The target is the exodeoxyribonuclease 7 small subunit from Actinomycetes.

Target sequence: MTNAGTDDANADVREFGYERARDELVNVVKMLEQGGLDLDDSLQLWERGEALAQRCEEHLAGARERVEQALSLTDDEDEDDEYEDEDED

Starting nanobody, numbered sequentially along the chain: QVQLVETGGGLVQPGGSLKLSCAASGSTSSIYLMGWYRQAPGKQRELVATMIGGVPLTSEDSVKGRFTISRDNAKNTVYLQMNSLKPEDTAVYYCNANTYGDPSREYWGQGTQVTVSS

Predicted structure:
Amino acid sequence: MTNAGTDDANADVREFGYERARDELVNVVKMLEQGGLDLDDSLQLWERGEALAQRCEEHLAGARERVEQALSLTDDEDEDDEYEDEDED
Amino acid sequence: QVQLVETGGGLVQPGGSLKLSCAASGSTSSIYLMGWYRQAPGKQRELVATMIGGVPLTSEDSVKGRFTISRDNAKNTVYLQMNSLKPEDTAVYYCNANTYGDPSREYWGQGTQVTVSS
């Protein structure tokens, strides 16, 4: 069963930036820890937490890729091409 | 900053009903959750109901089936319809809002007294 078509509550998570996804996830964990919800509501909350966690991971993976690309580009620019003959010239 | 104002509390007989309202004002665009907690004299504050991602969640033990939370996003207002009220529902009811991207992360109203007594 796809939850996107019948559970619009978590479809909004696809639009979240990292900061929002993280902040809402922290609150989901807090609410699950404090208790007081029945099983069905706890499962709904847990499912939202799963969606938020996945969204956080998507952002972190994208940030990792951009950092690795920037470091690769910086290393290429600073490689032997730039230091190749500086002292000999 | 967010300000929360509760209304609708009061004195009611057992079996009666009340509807609480909580209006948020200020920097409300970052609010992602609004809900209700309550605190009876000498007891810890406890969750009553909350609305997250459009999904209502309610406390299992004391209020399930009697209280219904709803939200009007256009007015940044959350409501708590309380039916079949019992003396143990007597408490101060607090509105709570949670925000993202805000160091404060959450805000509380001043509370509204609900008293259920014969």
């Amino acid at each position: 069963m796809t939850n996107a078509g019948t559970d619009d509550a978590n479809a909004d998570v696809r639009e979240f930036g990292y900061e929002r996804a993280r902040d809402e996830l922290v609150n989901v964990v807090k609410m699950l820890e404090q208790g007081g919800l029945d099983l069905d509501d706890s499962l709904q909350l847990w499912e939202r937490g799963e969606a938020l966690a996945q969204r956080c991971e998507e952002h972190l993976a994208g940030a990792r890729e951009r950092v690795e690309q920037a470091l690769s580009l910086t290393d290429d620019e600073d490689e032997d091409d730039e230091y190749e003959d500086e002292d000999e010239d | 900053q967010v300000q929360l104002v509760e209304t609708g509390g009061g004195l009611v007989q057992p079996g009666g009903s009340l509807k609480l309202s909580c209006a948020a004002s200020g920097s409300t665009s970052s609010i992602y959750l609004m809900g209700w907690y309550r605190q009876a004299p000498g007891k810890q504050r406890e969750l009553v109901a909350t609305m997250i991602g459009g999904v209502p969640l309610t406390s299992e033990d004391s209020v399930k089936g009697r209280f219904t939370i709803s939200r009007d996003n256009a007015k940044n207002t959350v409501y708590l319809q309380m039916n079949s009220l019992k003396p143990e529902d007597t408490a101060v009811y607090y509105c709570n809002a949670n925000t993202y991207g805000d160091p404060s992360r959450e805000y509380w109203g001043q509370g509204t007294q609900v008293t259920v007594s014969s």

Nothing here was measured: every structure and every effect on binding is a model's prediction.

What happens when the binder takes L57P and G101P? Leu57 in CDR2 packs against the target's Leu37, Asp41 and Leu45, while Gly101 in CDR3 makes a backbone hydrogen bond to the target's Asp23. Predicted affinity decreases sharply, and no reliable complex emerges. Proline restricts the backbone and lacks an amide hydrogen, which could disturb either loop. The starting design remains the incumbent, the best so far.

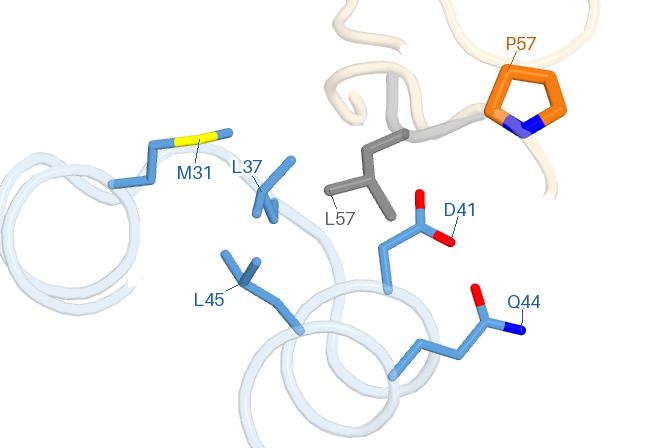
L57P laid onto the earlier pose near Met31, Leu37, Asp41 and Leu45, with the old side chain gray, the new one orange and target residues blue. In every panel, a dashed line is a polar contact in that particular model; a bond that most other predictions lack is treated as absent in the text.

How does the binder fare with T58R and S59R? Thr58 bonds through its backbone to the target's Asp41, and Ser59 grazes the target's Gly36. The variant is expected to be a stronger binder and becomes the incumbent. Arg58 keeps that bond and adds a salt bridge to Asp41 and a backbone bond to the target's Asp38, while Arg59 makes only light contact. Positive charge may suit this acidic patch, though neither mutation is isolated.

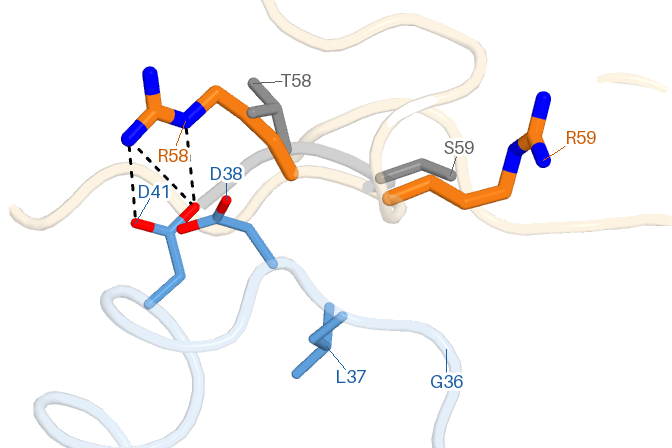
T58R and S59R beside the target's Gly36, Leu37, Asp38 and Asp41.

What do Y32R and L33I do in CDR1? Tyr32 packs on the target's Glu24 and Asn27 and hydrogen-bonds to Asn27 and the Asp23 backbone; Leu33 rests on the target's Met31. A much weaker binder is expected, with no dependable pose. Losing the ring or branching the neighboring side chain may spoil the fit against this helix.

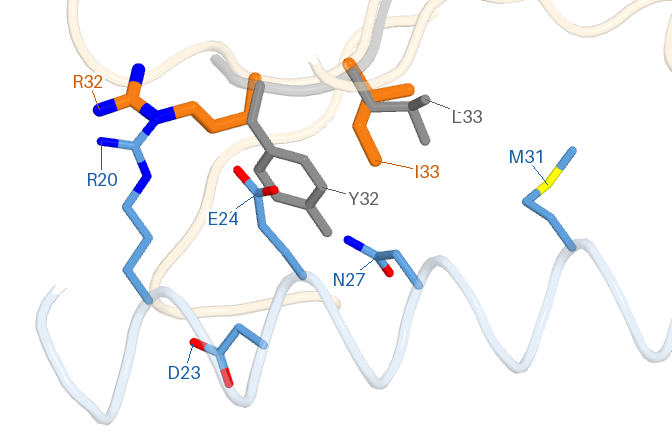
Y32R and L33I with the target's Asp23, Glu24, Asn27 and Met31.

What if Y32N comes with R105N? Tyr32 has the same contacts, and the binder's Arg105 forms a salt bridge with the target's Asp23 while lying near the like-charged Arg22. Predicted affinity decreases. Asn32 hydrogen-bonds to the target's Glu24 and Asn27, Asn105 makes no lasting contact, and CDR2 loses packing on the target's Gln44 and Arg48. Small polar groups may be a poor substitute for a broad ring.

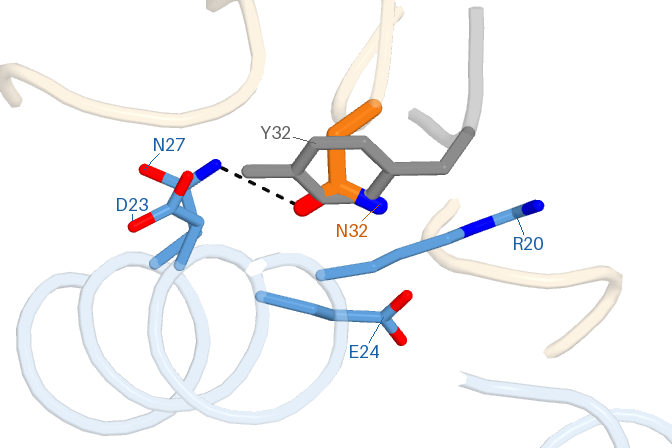
Y32N near the target's Arg20, Asp23, Glu24 and Asn27.

How do N98T and R105D compare with the incumbent? The binder's Asn98 brushes the target's Asn27, and Arg105 pairs with the target's Asp23. Predicted affinity is essentially unchanged, so the incumbent stays. Thr98 touches just as lightly, and Asp105 has no steady partner. The salt bridge seems dispensable, perhaps because repulsion from the target's Arg22 offsets it.

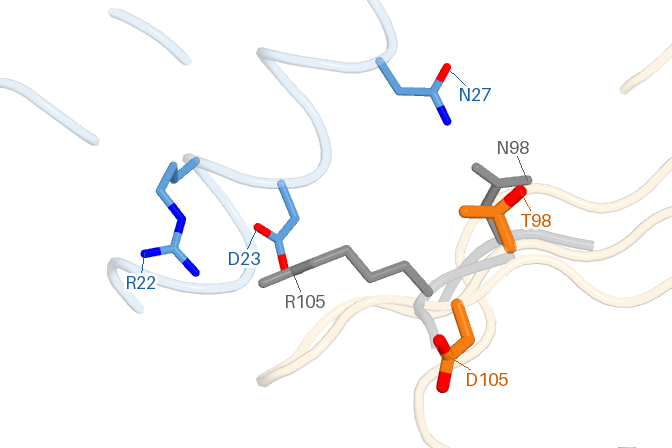
N98T and R105D with the target's Arg22, Asp23 and Asn27.

What follows from L33V and Y100K? Leu33 contacts the target's Met31, and Tyr100 lies against the target's Arg20 and Asp23. This variant is expected to be a far weaker binder, and the model cannot place it with confidence. Valine shortens a hydrophobic contact and lysine gives up a flat ring; either could be responsible.

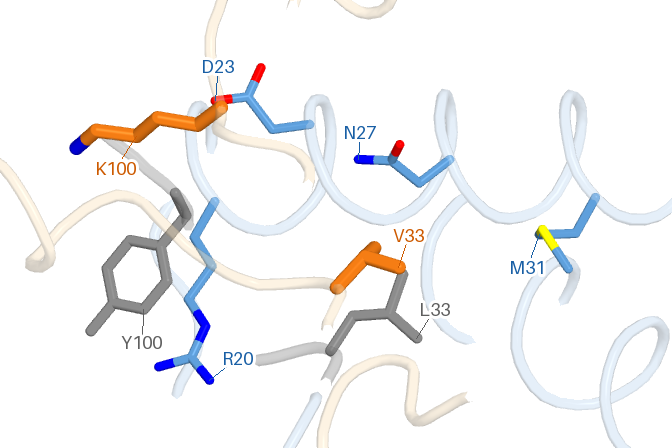
L33V and Y100K near the target's Arg20, Asp23 and Met31.

What is the effect of R58H with R105K? The binder's two arginines form salt bridges with the target's Asp41 and Asp23, respectively. Predicted affinity holds about level, and the incumbent is kept. His58 retains both backbone bonds and hydrogen-bonds to Asp41, while Lys105 makes no steady contact. Position 58 apparently needs no full positive charge.

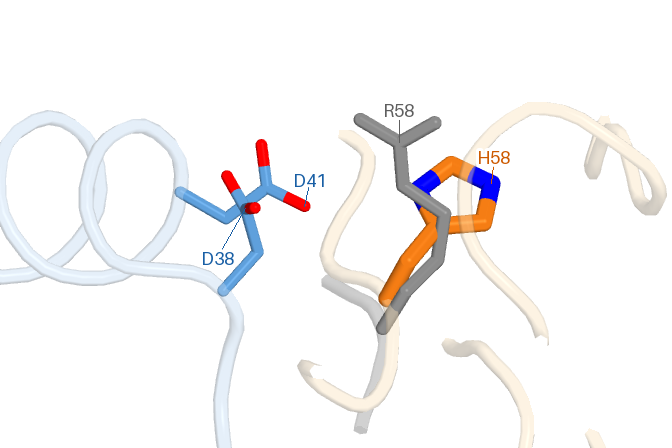
R58H beside the target's Asp38 and Asp41.

How does the pair Y100T and R105T perform? Tyr100 covers the target's Arg20 and Asp23, and Arg105 also reaches Asp23. Predicted affinity decreases steeply. Thr100 still touches both residues, but Thr105 has no partner, and the binder's Leu33 and Ile52 lose their packing. Since other replacements of Arg105 were tolerated, the missing ring is the likelier cause.

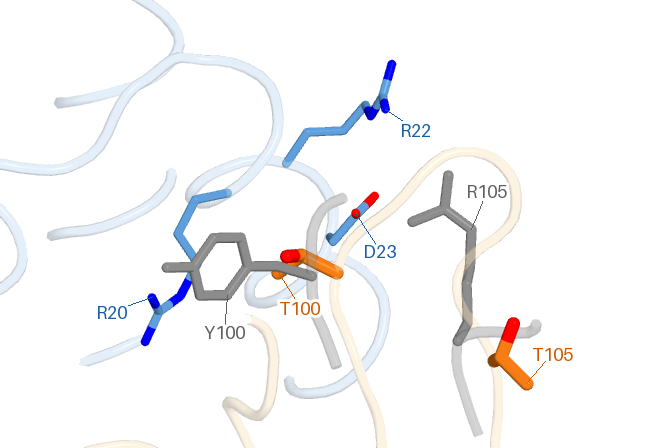
Y100T and R105T with the target's Arg20, Arg22 and Asp23.

What comes of I52F and G54N? In CDR2, Ile52 packs only on the target's Arg48, and Gly54 has no steady contact. A stronger binder is expected, and both mutations pass into the new incumbent. Phe52 spans the target's Glu24, Asn27, Val28, Met31, Leu45 and Arg48, while Asn54 just reaches its Ala9. The binder's Asn98 gains a hydrogen bond to Asn27, and Arg105 leaves Asp23. The ring probably helps by filling a partly hydrophobic groove between helices, though the mutations are not separated.

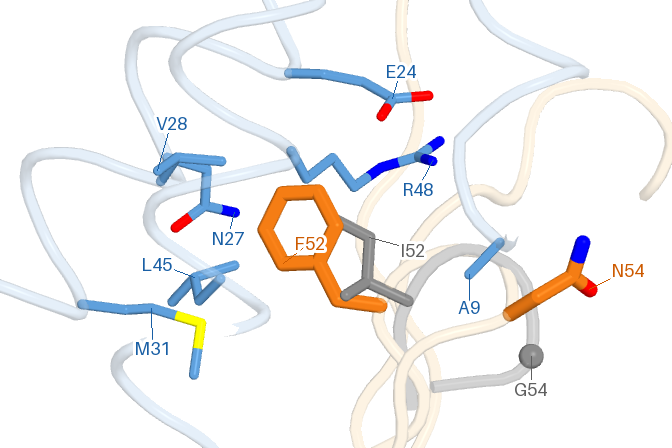
I52F and G54N with the target's Ala9, Glu24, Asn27, Val28, Met31, Leu45 and Arg48.

What about P56S and R59Y? Pro56 lightly touches the target's Asp41 and Gln44, and Arg59 skims its Gly36 and Leu37. Predicted affinity decreases greatly, with no trustworthy pose. Such faint contacts do not explain the result; loop shape or lost charge may matter.

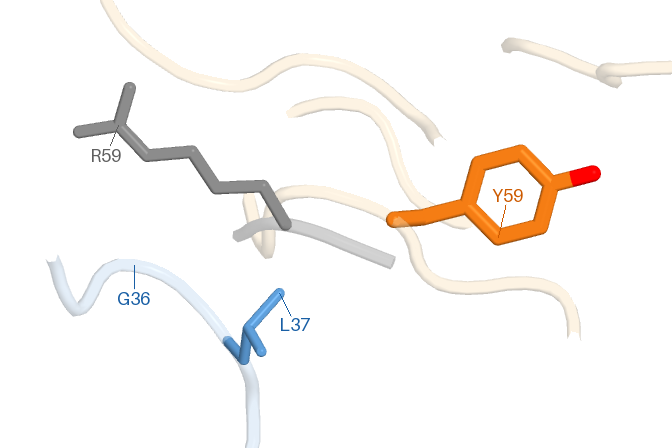
R59Y near the target's Gly36 and Leu37.

Where do R58N and Y100E leave the binder? Arg58 bonds to the target's Asp38 and Asp41, and Tyr100 packs on its Arg20 and Asp23. It is expected to be a much weaker binder. Asn58 makes the same bonds as the tolerated histidine. Glu100 gains a salt bridge to Arg20 but no longer packs on Asp23, and the binder's Asn98 loses its hydrogen bond. Trading a ring for negative charge on an acidic target is the likelier problem.

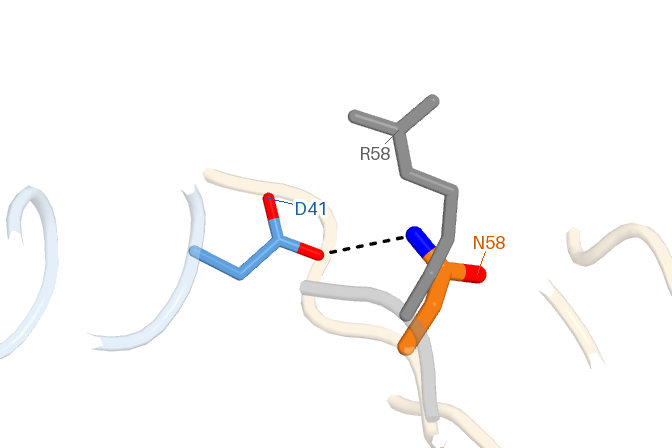
R58N beside the target's Asp41.

How do F52L and R105I play out? Phe52 lies across the target's groove, from Glu24 to Arg48, and Arg105 now has no steady contact. Predicted affinity decreases by a wide margin. Leu52 packs only on Arg48, Ile105 stays unengaged, and the binder's Asn98 again loses its bond. Leucine seems too small to fill the groove.

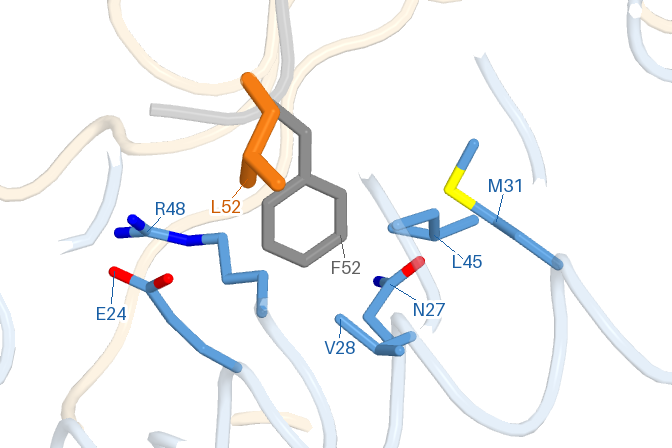
F52L with the target's Glu24, Asn27, Val28, Met31, Leu45 and Arg48.

What happens with N54R and G101Y? Asn54 grazes the target's Ala9, and Gly101 bonds through its backbone to the target's Asp23. The variant is expected to be a weaker binder. Arg54 packs on Ala9 and bonds to the target's Asp8 backbone, but Tyr101 only brushes Asp23, and the binder's Asn98 loses its hydrogen bond. A bulky side chain may push CDR3 out of place.

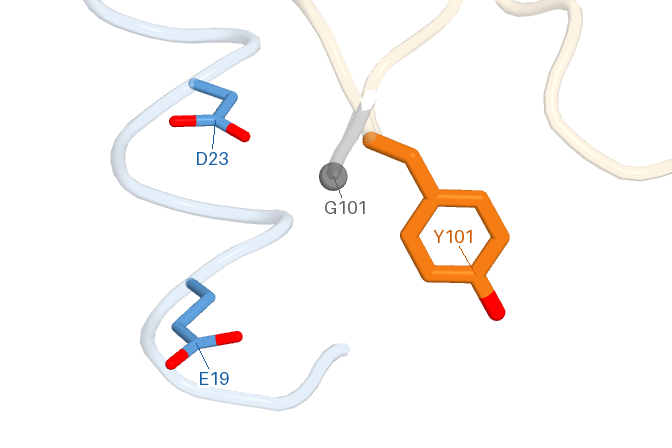
G101Y near the target's Glu19 and Asp23.

What if Y32S accompanies F52L? Tyr32 packs on the target's Glu24 and Asn27 and bonds to the latter, while Phe52 occupies the groove. Predicted affinity decreases. Ser32 keeps only the hydrogen bond, and Leu52 packs only on the target's Glu24 and Val28. Both changes shrink the packing surface. New bonds from the binder's Tyr100 to the target's Arg20 and Glu24 may explain why the loss is milder than in the other Leu52 variant.

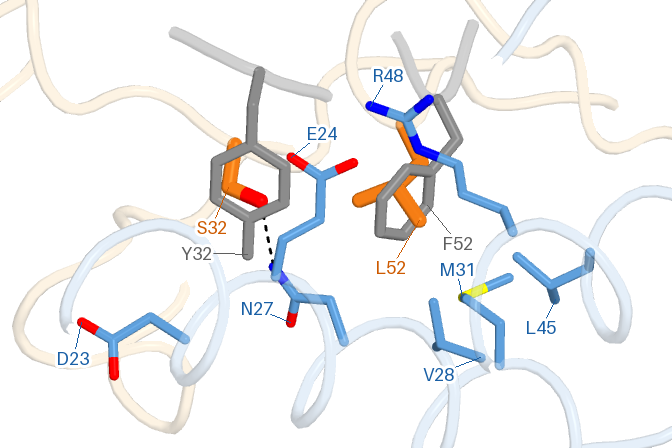
Y32S and F52L with the target's Glu24, Asn27, Val28, Met31 and Arg48.

How does the binder respond to G53E and G101H? Gly53 sits lightly against the target's Arg48, and Gly101 bonds to its Asp23. A far weaker binder is expected. Glu53 forms salt bridges with the target's Arg20 and Arg48 but lies close to its Asp12 and Glu24. His101 keeps the backbone bond and packs on the target's Glu19. Charge repulsion, or the loss of glycine's flexibility in either loop, may outweigh the added contacts.

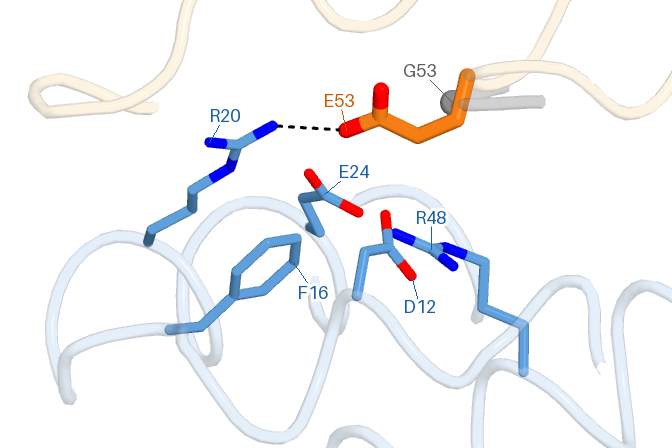
G53E among the target's Asp12, Arg20, Glu24 and Arg48.

What do Y32Q and L57S bring? Tyr32 lies on the target's Glu24 and Asn27, and Leu57 now packs on its Met31, Asp41 and Leu45. Predicted affinity decreases drastically, and no credible complex forms. Two packing side chains become smaller and more polar, so both may contribute.

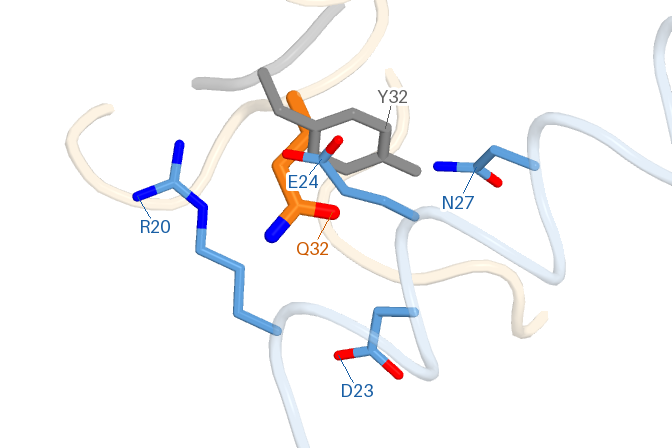
Y32Q near the target's Arg20, Asp23, Glu24 and Asn27.

What is the result of P56V and Y100W? Pro56 skims the target's Asp41 and Gln44, and Tyr100 rests on its Arg20 and Asp23. Predicted affinity increases, making this variant the incumbent. Val56 only grazes Asp41, and Trp100 keeps the same partners. The larger ring may cover them better, although the contacts do not show which mutation helps.

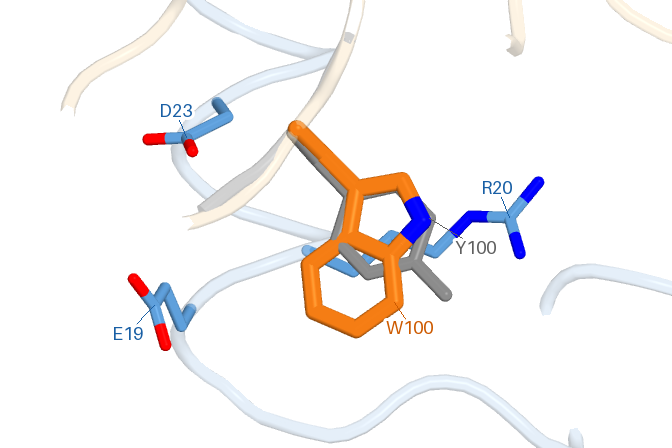
Y100W with the target's Glu19, Arg20 and Asp23.

How do L57W and S104Q fare? Leu57 sits against the target's Met31, Asp41 and Leu45, while Ser104 has no lasting contact. The variant is expected to be a much weaker binder, and its pose is unresolved. Tryptophan is probably too large for the space leucine occupies.

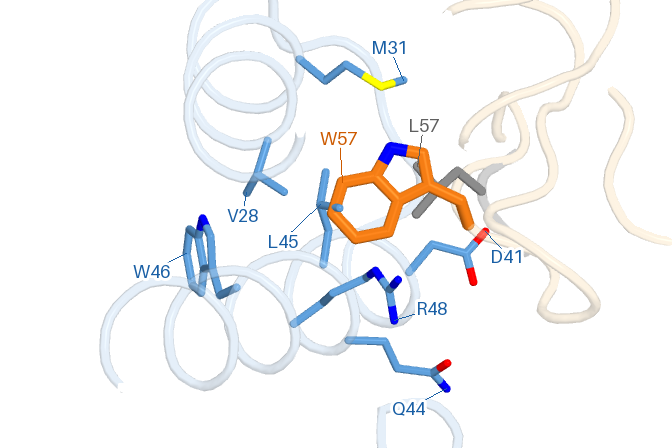
L57W laid onto the earlier pose, among the target's Val28, Met31, Asp41, Leu45 and Trp46.

What do G53I and L57M do together? Gly53 brushes the target's Arg48, and Leu57 packs as before. Predicted affinity decreases heavily, again without a reliable pose. Isoleucine may crowd the CDR2 turn, or methionine may fail to match leucine's branched shape.

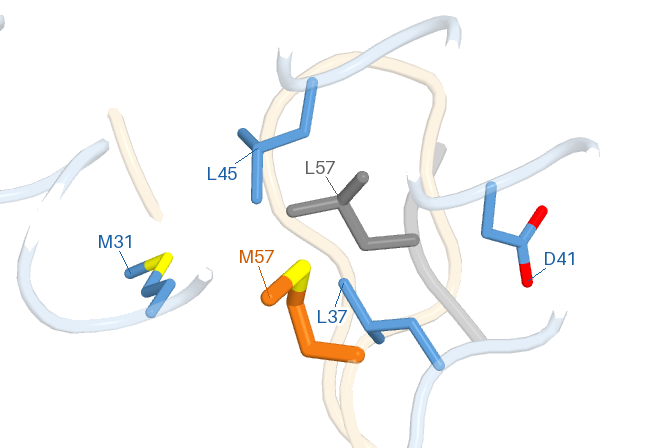
L57M near the target's Met31, Leu37, Asp41 and Leu45.

The best design overall carries I52F, G54N, P56V, T58R, S59R and Y100W. It has a confidently modelled interface and is expected to be a far stronger binder than the starting nanobody.

Final sequence: QVQLVETGGGLVQPGGSLKLSCAASGSTSSIYLMGWYRQAPGKQRELVATMFGNVVLRREDSVKGRFTISRDNAKNTVYLQMNSLKPEDTAVYYCNANTWGDPSREYWGQGTQVTVSS

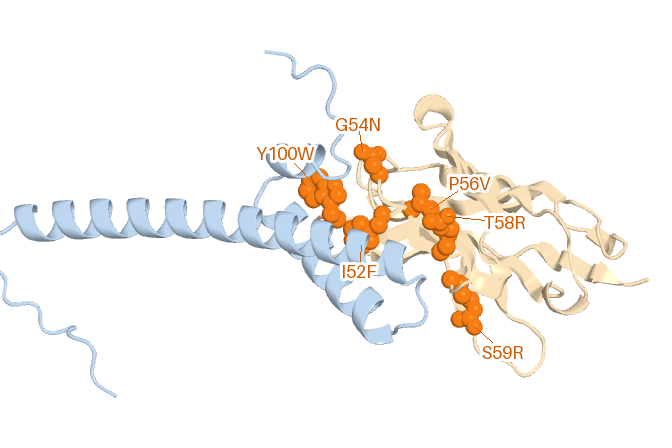
The final complex, with the target pale blue, the binder pale orange and side chains that differ from the start as orange spheres.

The predictions favor close packing on this target's helices. The binder does best with phenylalanine at 52 in the groove around the target's Val28, Met31 and Leu45, flanked by leucines at 33 and 57. It also favors tyrosine at 32 against the target's Glu24 and Asn27, and a large aromatic ring at 100 over Arg20 and Asp23. At binder position 58, arginine or histidine suits the target's Asp41, with backbone bonds anchoring the loop. The binder's Glu60 and Lys64 hold the target's Gly36 and Asp38, while position 105 seems to matter little.

The predictions argue against shrinking the binder's aromatic residues, replacing Leu57, or giving up the glycines at 53 and 101, although all these changes came paired with others. Glutamate at 53 or 100 also looks unfavorable on this acidic target, even when it gains a salt bridge.